# Mutating a minibinder against a Heyndrickxia SLAP domain-containing protein

The starting design is a 94-residue minibinder that rests its second and third helices against a SLAP domain-containing protein from Heyndrickxia. All structures and outcomes here are a model's predictions, untested by experiment.

Target sequence: MQNLQFERAWDKTISEKDRERINNVFLKTNSSTNRGIQFTPLWQAVNHKSELLVTTLIQNFSEQTLIFNNRKLLYFKNNKLIAEHIFSIPNLLVERNTSIPWTFIFPVNSVLQQADLLNGYIEMDEKNN

Starting design: GKSPSEEIKEEALELLLRVMKKLGIEPSSESAISAAFIQKVQEYENKGDEELAELLAKAVKIARKAYEEEDLTPEQLEELKAIVDKVEARLKQQ

In silico complex, binder last:
């Protein structure tokens, strides 16, 4: 059984409307057949620094805690690599069988094109080589 | 002429922009602003300033209704004004 959790600042700050959006995505994707780590899209934006903000539901269907210590994340749209960046987020722990929303910020120099950035998805680079 | 409801929403957005300016958050899309506020709340929690973190979170929740085109009551606007005053006072102490 999966648990939906909100990091402390998210829990204080997120609007009721966005909380409902996230809960609905969680309920639709909380399936016993899912495996591994999934990054289910929620929404995206570009900020004033031209950074790509990817808000995603991190879903850990595994039995191991997921941490972000030098984790390479890839952002794709229509199977095209749009951005990639290495993330270290010491305060983000995703326990087994837990889903948690998070915003990953891809710096402008990691974004490979200036247009058509929205409605993509994240994959984690799990390769050791 | 603007309706009274539109005037309340405009004032709420102006209050939010005041806080954003003090925090170094530039105007942008709603989603980018929301992410920036979450990061600021995290920052103040990590510094141990729980009161400021709570005030910022409350301010964003009330002001977010203006972006979402929900009606703000005059009472909600007065609450937001009070919160913004407290935030600004506390930021001066930083």
């Amino acid at each position: 059984m999966q648990n939906l959790q909100f990091e402390r600042a998210w829990d204080k700050t997120i609007s009721e409307k966005d909380r409902e959006r996230i809960n609905n995505v969680f309920l639709k994707t909380n399936s016993s057949t899912n495996r591994g780590i999934q990054f289910t899209p929620l929404w995206q934006a570009v900020n004033h620094k031209s950074e790509l903000l990817v808000t995603t539901l991190i879903q850990n269907f595994s039995e191991q805690t997921l941490i972000f210590n030098n984790r390479k994340l890839l952002y794709f749209k229509n199977n095209k690599l749009i951005a990639e960046h290495i993330f270290s987020i010491p305060n983000l722990l995703v326990e087994r069988n837990t889903s948690i929303p998070w915003t990953f910020i891809f710096p402008v120099n990691s974004v490979l094109q200036q247009a058509d950035l929205l409605n993509g998805y994240i994959e984690m680079d799990e390769k050791n080589n | 002429g603007k309706s009274p409801s539109e005037e309340i929403k405009e004032e709420a957005l102006e209050l939010l922009l005041r806080v954003m300016k003090k925090l170094g958050i530039e105007p942008s899309s709603e989603s980018a602003i929301s992410a920036a506020f979450i990061q600021k709340v995290q920052e103040y929690e990590n510094k141990g300033d729980e009161e400021l973190a709570e005030l910022l979170a409350k301010a964003v929740k009330i002001a977010r209704k203006a972006y979402e085109e929900e009606d703000l009551t005059p009472e909600q606007l007065e609450e937001l004004k009070a919160i913004v005053d407290k935030v600004e006072a506390r930021l001066k102490q930083q």

On binder helix 2, I38, V41 and Q42 lie against the target's E7, A9, W10 and T13. Binder E45, and E50 and E54 on helix 3, form salt bridges in the target's basic patch, R8 and K12. Helix 3 continues past target T13 toward S15, K17 and D18. Each variant is built on the running best, initially this design.

## E to T at position 26, F to G at 37, E to S at 50

What comes of shrinking side chains in a loop and both contacting helices? Predicted affinity falls sharply, and the starting design stays. Loop residue T26 keeps touching target H48 and adds a backbone hydrogen bond, but S50 loses the salt bridges to target R8 and K12. F37 only grazed the target, though glycine there may destabilize helix 2.

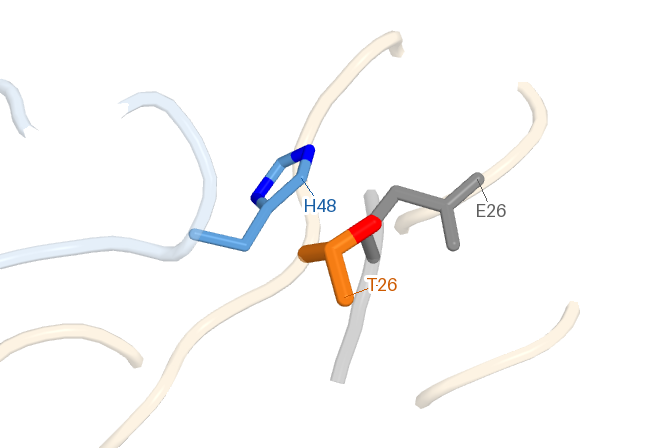
E to T at position 26 beside target H48, with the old side chain gray, the new one orange and the target blue. These views use one predicted model apiece and draw its polar contacts as dashes; only those that persist from model to model count as bonds in the text.

## S to Y at position 31, S to M at 34, E to R at 68

How do larger residues on helix 2 fare alongside a charge reversal on helix 3? The variant is a better predicted binder and becomes the running best, carrying all three mutations forward. The serines made little contact, whereas Y31 and M34 pack against target W43, and Y31 hydrogen-bonds to target R21. R68 gives up a hydrogen bond to target S15 but replaces a like-charge approach to D18 with a salt bridge. Any of these could contribute.

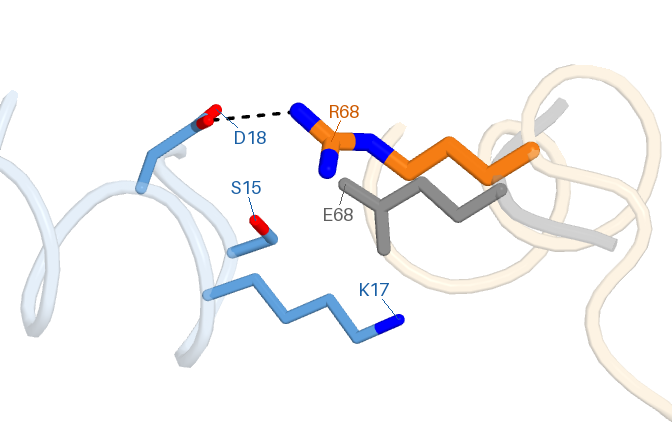
E to R at position 68, with target S15, K17 and D18.

## V to W at position 41, E to P at 50

What do a bulky ring on helix 2 and a proline on helix 3 do? Predicted affinity falls steeply, so neither is kept. V41 touched target A9, and W41 also reaches R8, K12 and T13. However, P50 forms no salt bridges, binder I38 leaves target T13, and binder Q42 leaves target E7. The ring may crowd its neighbours.

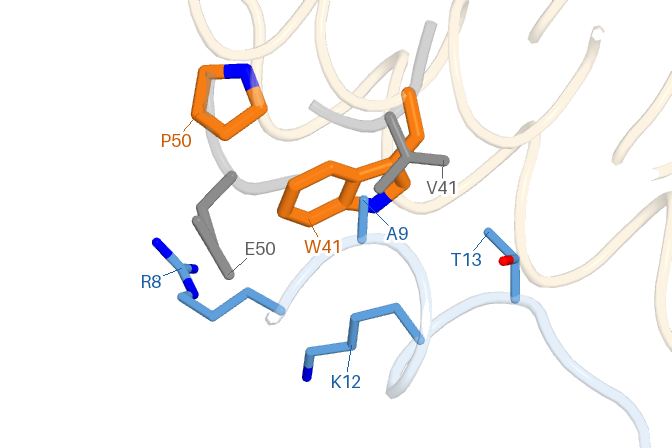
V to W at position 41 and E to P at 50, with target R8, A9, K12 and T13.

## S to L at position 29, Y to M at 31, Q to Y at 42

What if helix 2 and the loop before it become more hydrophobic? This is a much poorer predicted binder and is set aside. L29 settles on target A45, M31 spreads over the neighbouring strands, and Y42 reaches target W102 and the backbone of P90 and L92. Yet hydrogen bonds to target R21, E7 and the K12 backbone disappear, as does binder E45's bridge to R8. The new contacts apparently do not compensate.

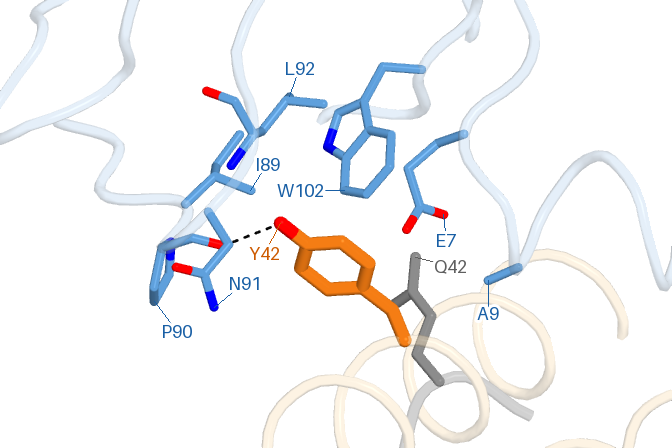
Q to Y at position 42, with target E7, A9, I89 through L92, and W102.

## V to H at position 60, E to G at 69

What follows from a histidine on helix 3 and a glycine in the next loop? Predicted affinity rises, and both mutations join the running best. V60 was only loosely touching target T13, while H60 packs against it and hydrogen-bonds to its backbone. Binder E54 also regains a bridge to target K12. Position 69 makes no steady contact either way, so histidine is the likelier cause, though it is not tested alone.

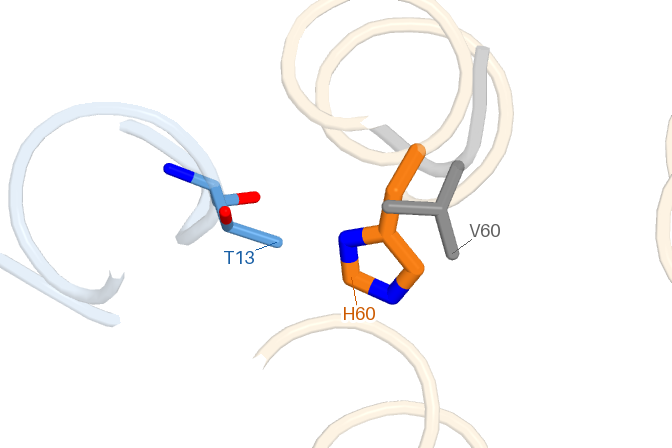
V to H at position 60, beside target T13.

## Y to F at position 31, E to R at 45, E to R at 50

How does the design respond to losing a hydroxyl and reversing two charges? Predicted affinity drops a long way, leaving the running best unchanged. F31 still lies on target W43 but cannot hydrogen-bond to R21. Both glutamates lose their bridges to target R8 and K12. R45 pairs with target E7 instead, but sits near the like-charged R8, which probably suits this patch poorly.

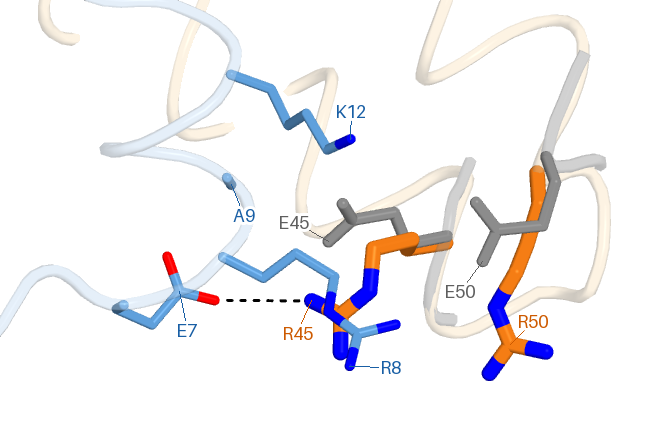
E to R at positions 45 and 50, with target E7, R8, A9 and K12.

## F to K at position 37, I to M at 38, R to N at 68

What happens when the middle of helix 2 changes along with the end of helix 3? The result, a far poorer predicted binder, is dropped. The model cannot place it reliably, so its contacts are unknown. I38 had packed on target W10 and T13, F37 had brushed T13, and R68 had a bridge to D18 that neutral asparagine cannot make.

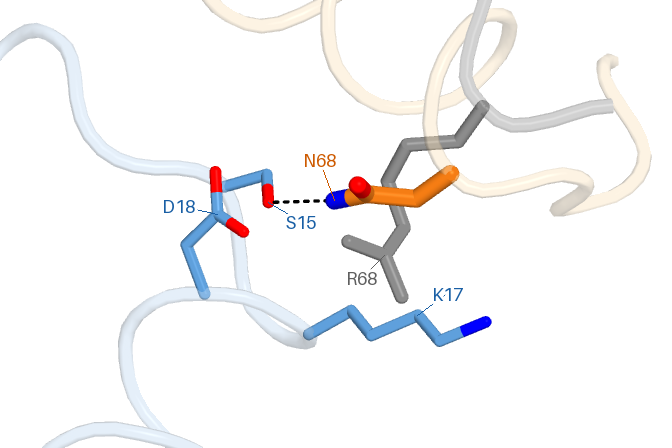
R to N at position 68, with target S15, K17 and D18.

## E to Q at position 26, I to E at 38, Q to I at 42

What if polar and nonpolar sites on helix 2 trade character, with an amide in the loop? Predicted affinity falls heavily, and the variant is discarded. No dependable pose emerges. E26 had rested on target H48. Plausibly, a charge at 38 is unwelcome against target W10, and isoleucine cannot replace Q42's hydrogen bond to target E7.

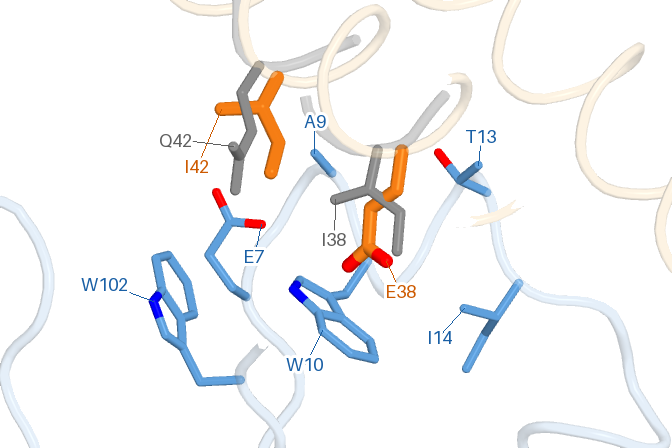
Q to I at position 42 and I to E at 38, overlaid on the earlier pose near target E7, A9, W10 and T13.

## V to T at position 41, K to D at 61, E to Y at 70

What is the effect of a hydroxyl on helix 2, an acid on helix 3 and a ring in the loop? They make a much poorer predicted binder and are not retained. Its placement is uncertain. Threonine adds polarity where V41 met target A9, and aspartate cannot donate K61's hydrogen bond to the target K12 backbone. E70 had hardly any contact to lose.

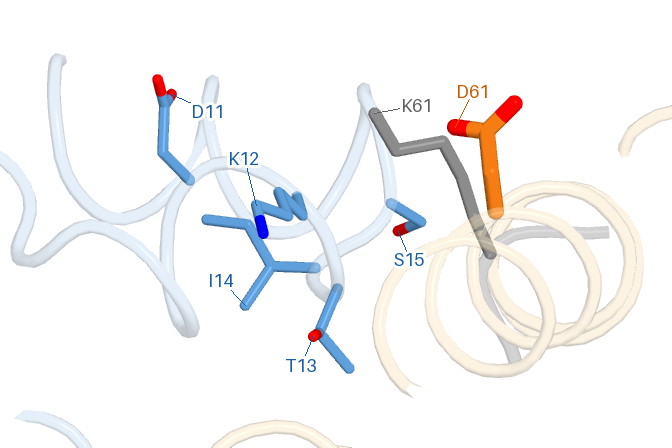
K to D at position 61, overlaid on the earlier pose beside target D11 through S15.

## Q to F at position 42, E to K at 54, A to H at 57

How do two rings and a lysine fare along the target's first helix? Predicted affinity falls far, and the running best stands. Without a reliable pose, the reasons are conjecture. F42 cannot hydrogen-bond to target E7, K54 could repel target K12 where E54 attracted it, and histidine may overfill A57's space against K12 and T13.

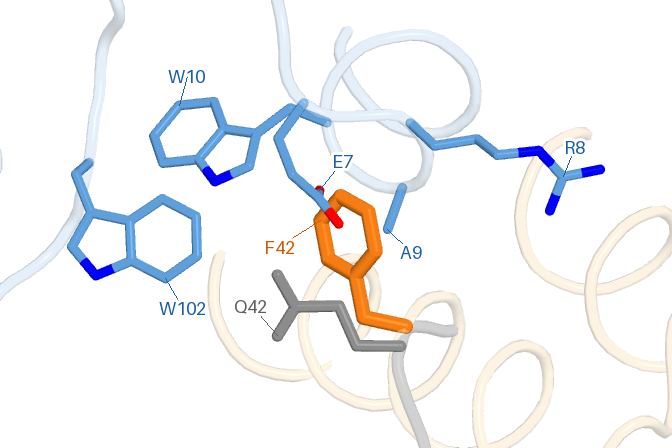
Q to F at position 42, overlaid on the earlier pose near target E7 through W10 and W102.

## E to M at position 45, E to N at 50, E to Q at 70

What does neutralizing three glutamates do? It yields a poorer predicted binder, a plain but less severe loss, and is not kept. M45 packs on target R8 and A9, and Q70 moves onto target K17. Neither M45 nor N50 can form the former bridges to R8 and K12, suggesting that packing substitutes poorly for charge here.

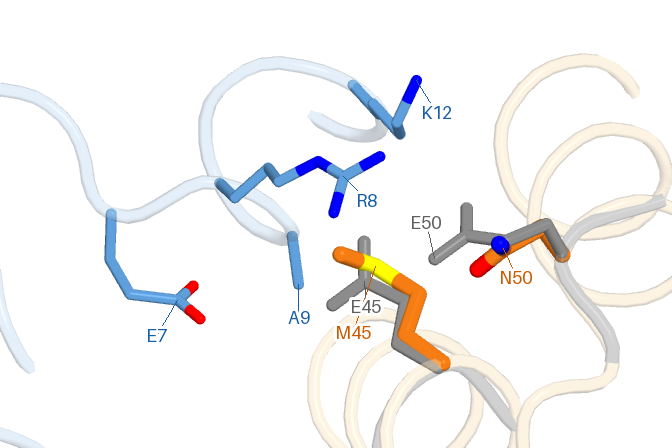
E to M at position 45 and E to N at 50, with target E7, R8, A9 and K12.

## I to L at position 38, Q to F at 39, E to L at 70

What do hydrophobic replacements on helix 2 and in the loop bring? Predicted affinity declines sharply, so they are left behind. L38 keeps isoleucine's target partners, W10 and T13. F39 packs on target T103 and I105, where glutamine only skimmed I105. L70 makes no steady contact, and binder R64 and R68 lose packing on target S15 and K17. These shifts do not clearly explain so large a fall.

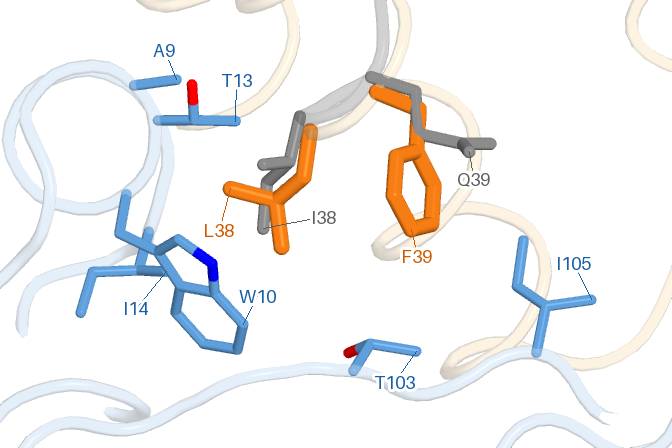
I to L at position 38 and Q to F at 39, with target W10, T13, T103 and I105.

## R to Q at position 68, D to P at 71

What about an amide at the end of helix 3 and a proline just beyond? Predicted affinity holds about level, and the running best remains. Q68 exchanges the salt bridge for hydrogen bonds to target S15 and D18 while still packing on K17. Position 71 stays off the interface. Positive charge at 68 therefore seems optional.

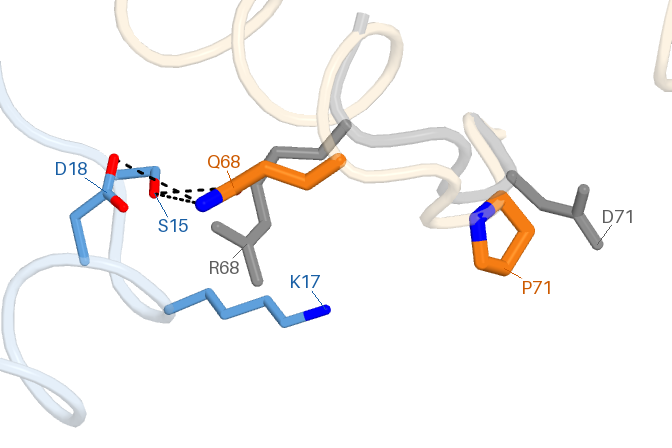
R to Q at position 68 and D to P at 71, with target S15, K17 and D18.

## M to D at position 34, V to F at 41, E to P at 50

How do an acid and a ring on helix 2 combine with proline on helix 3? This far poorer predicted binder is passed over. M34 only grazes the target in the running best, but D34 brings like charge near target D18. F41 extends from target A9 to K12 and T13, while binder I38 and Q42 lose packing, echoing the tryptophan variant. P50 again forfeits its bridges.

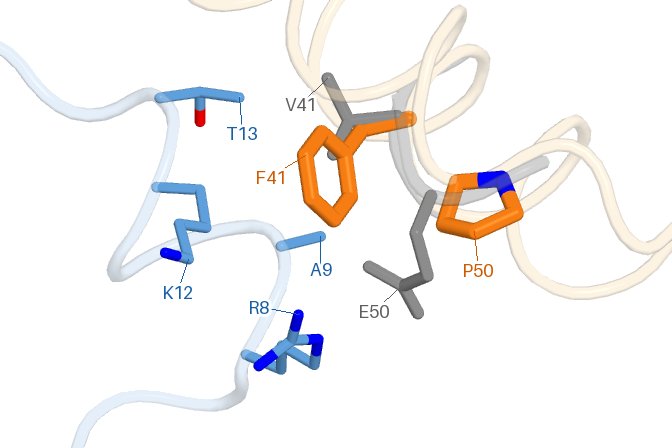
V to F at position 41 and E to P at 50, with target R8, A9, K12 and T13.

## A to Q at position 57, R to E at 68

What happens with a glutamine on helix 3 and the original glutamate restored? Predicted affinity falls substantially, and neither is adopted. E68 regains its hydrogen bond to target S15 but trades the D18 bridge for likely repulsion. Q57 touches target K12 and T13 as alanine did, yet binder E54 and R64 lose packing, possibly through crowding.

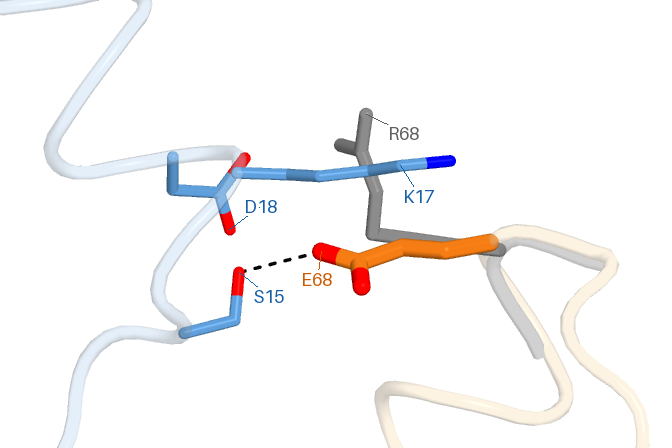
R to E at position 68, with target S15, K17 and D18.

## M to R at position 34, I to K at 38

How does positive charge on helix 2 fare? The variant is a much poorer predicted binder and goes no further. The model finds no convincing pose. M34 made only light contact, so placing lysine's charge where I38 packed on target W10 and T13 is the likelier problem.

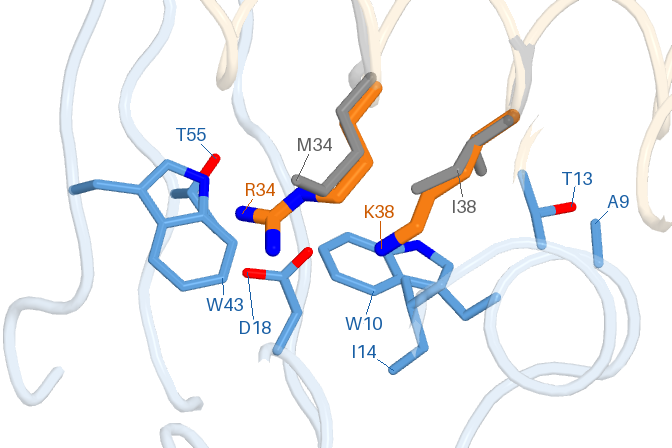
I to K at position 38 and M to R at 34, overlaid on the earlier pose near target W10, T13, D18 and W43.

## E to S at position 26, K to E at 61, E to L at 70

What results from two loop mutations and a charge reversal on helix 3? Predicted affinity falls markedly, and the running best holds. S26 still touches target H48, and L70 lacks steady contact. E61 loses lysine's hydrogen bond to the target K12 backbone, and binder E54's bridge to K12 goes too. Removing the like charge near target R19 apparently cannot offset this.

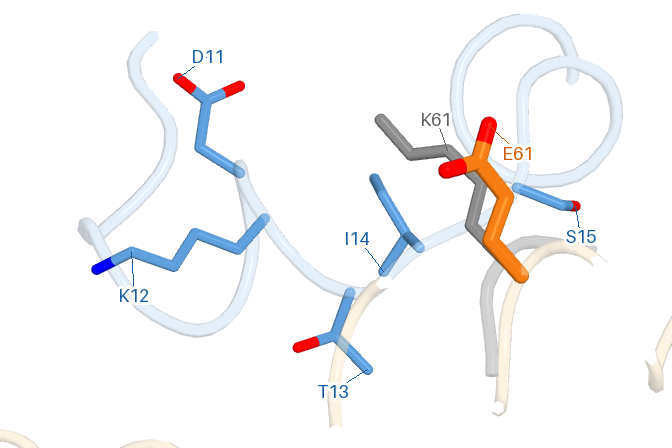
K to E at position 61, beside target D11 through S15.

## What the predictions favor

The best design overall carries Y31, M34, H60, R68 and G69. It is a better predicted binder than the start, with a confidently modelled interface.

Final design: GKSPSEEIKEEALELLLRVMKKLGIEPSSEYAIMAAFIQKVQEYENKGDEELAELLAKAHKIARKAYRGEDLTPEQLEELKAIVDKVEARLKQQ

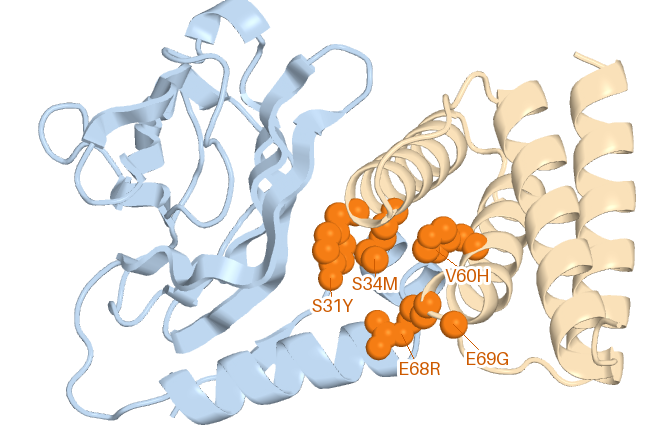
The whole final complex, with the target pale blue, the binder pale orange and side chains that differ from the start as orange spheres.

Because mutations come in groups, preferences at single positions are inferences. The predictions favor glutamates at binder positions 45, 50 and 54, facing target R8 and K12. Against target A9, W10 and T13, they favor compact nonpolar residues: I38, V41 and A57.

Around this core, the favored side chains offer hydrogen bonds: Y31 to target R21, Q42 to E7, and H60 and K61 to the backbone of T13 and K12. Target D18 pairs with binder R64 and appears to accept arginine or glutamine at 68.

The predictions argue against removing the acids at 45 and 50, placing charge at 38, adding bulk at 41 or 57, or putting acids at 34, 61 or 68. Extra packing that comes at the cost of existing polar contacts repeatedly accompanies lower predicted affinity.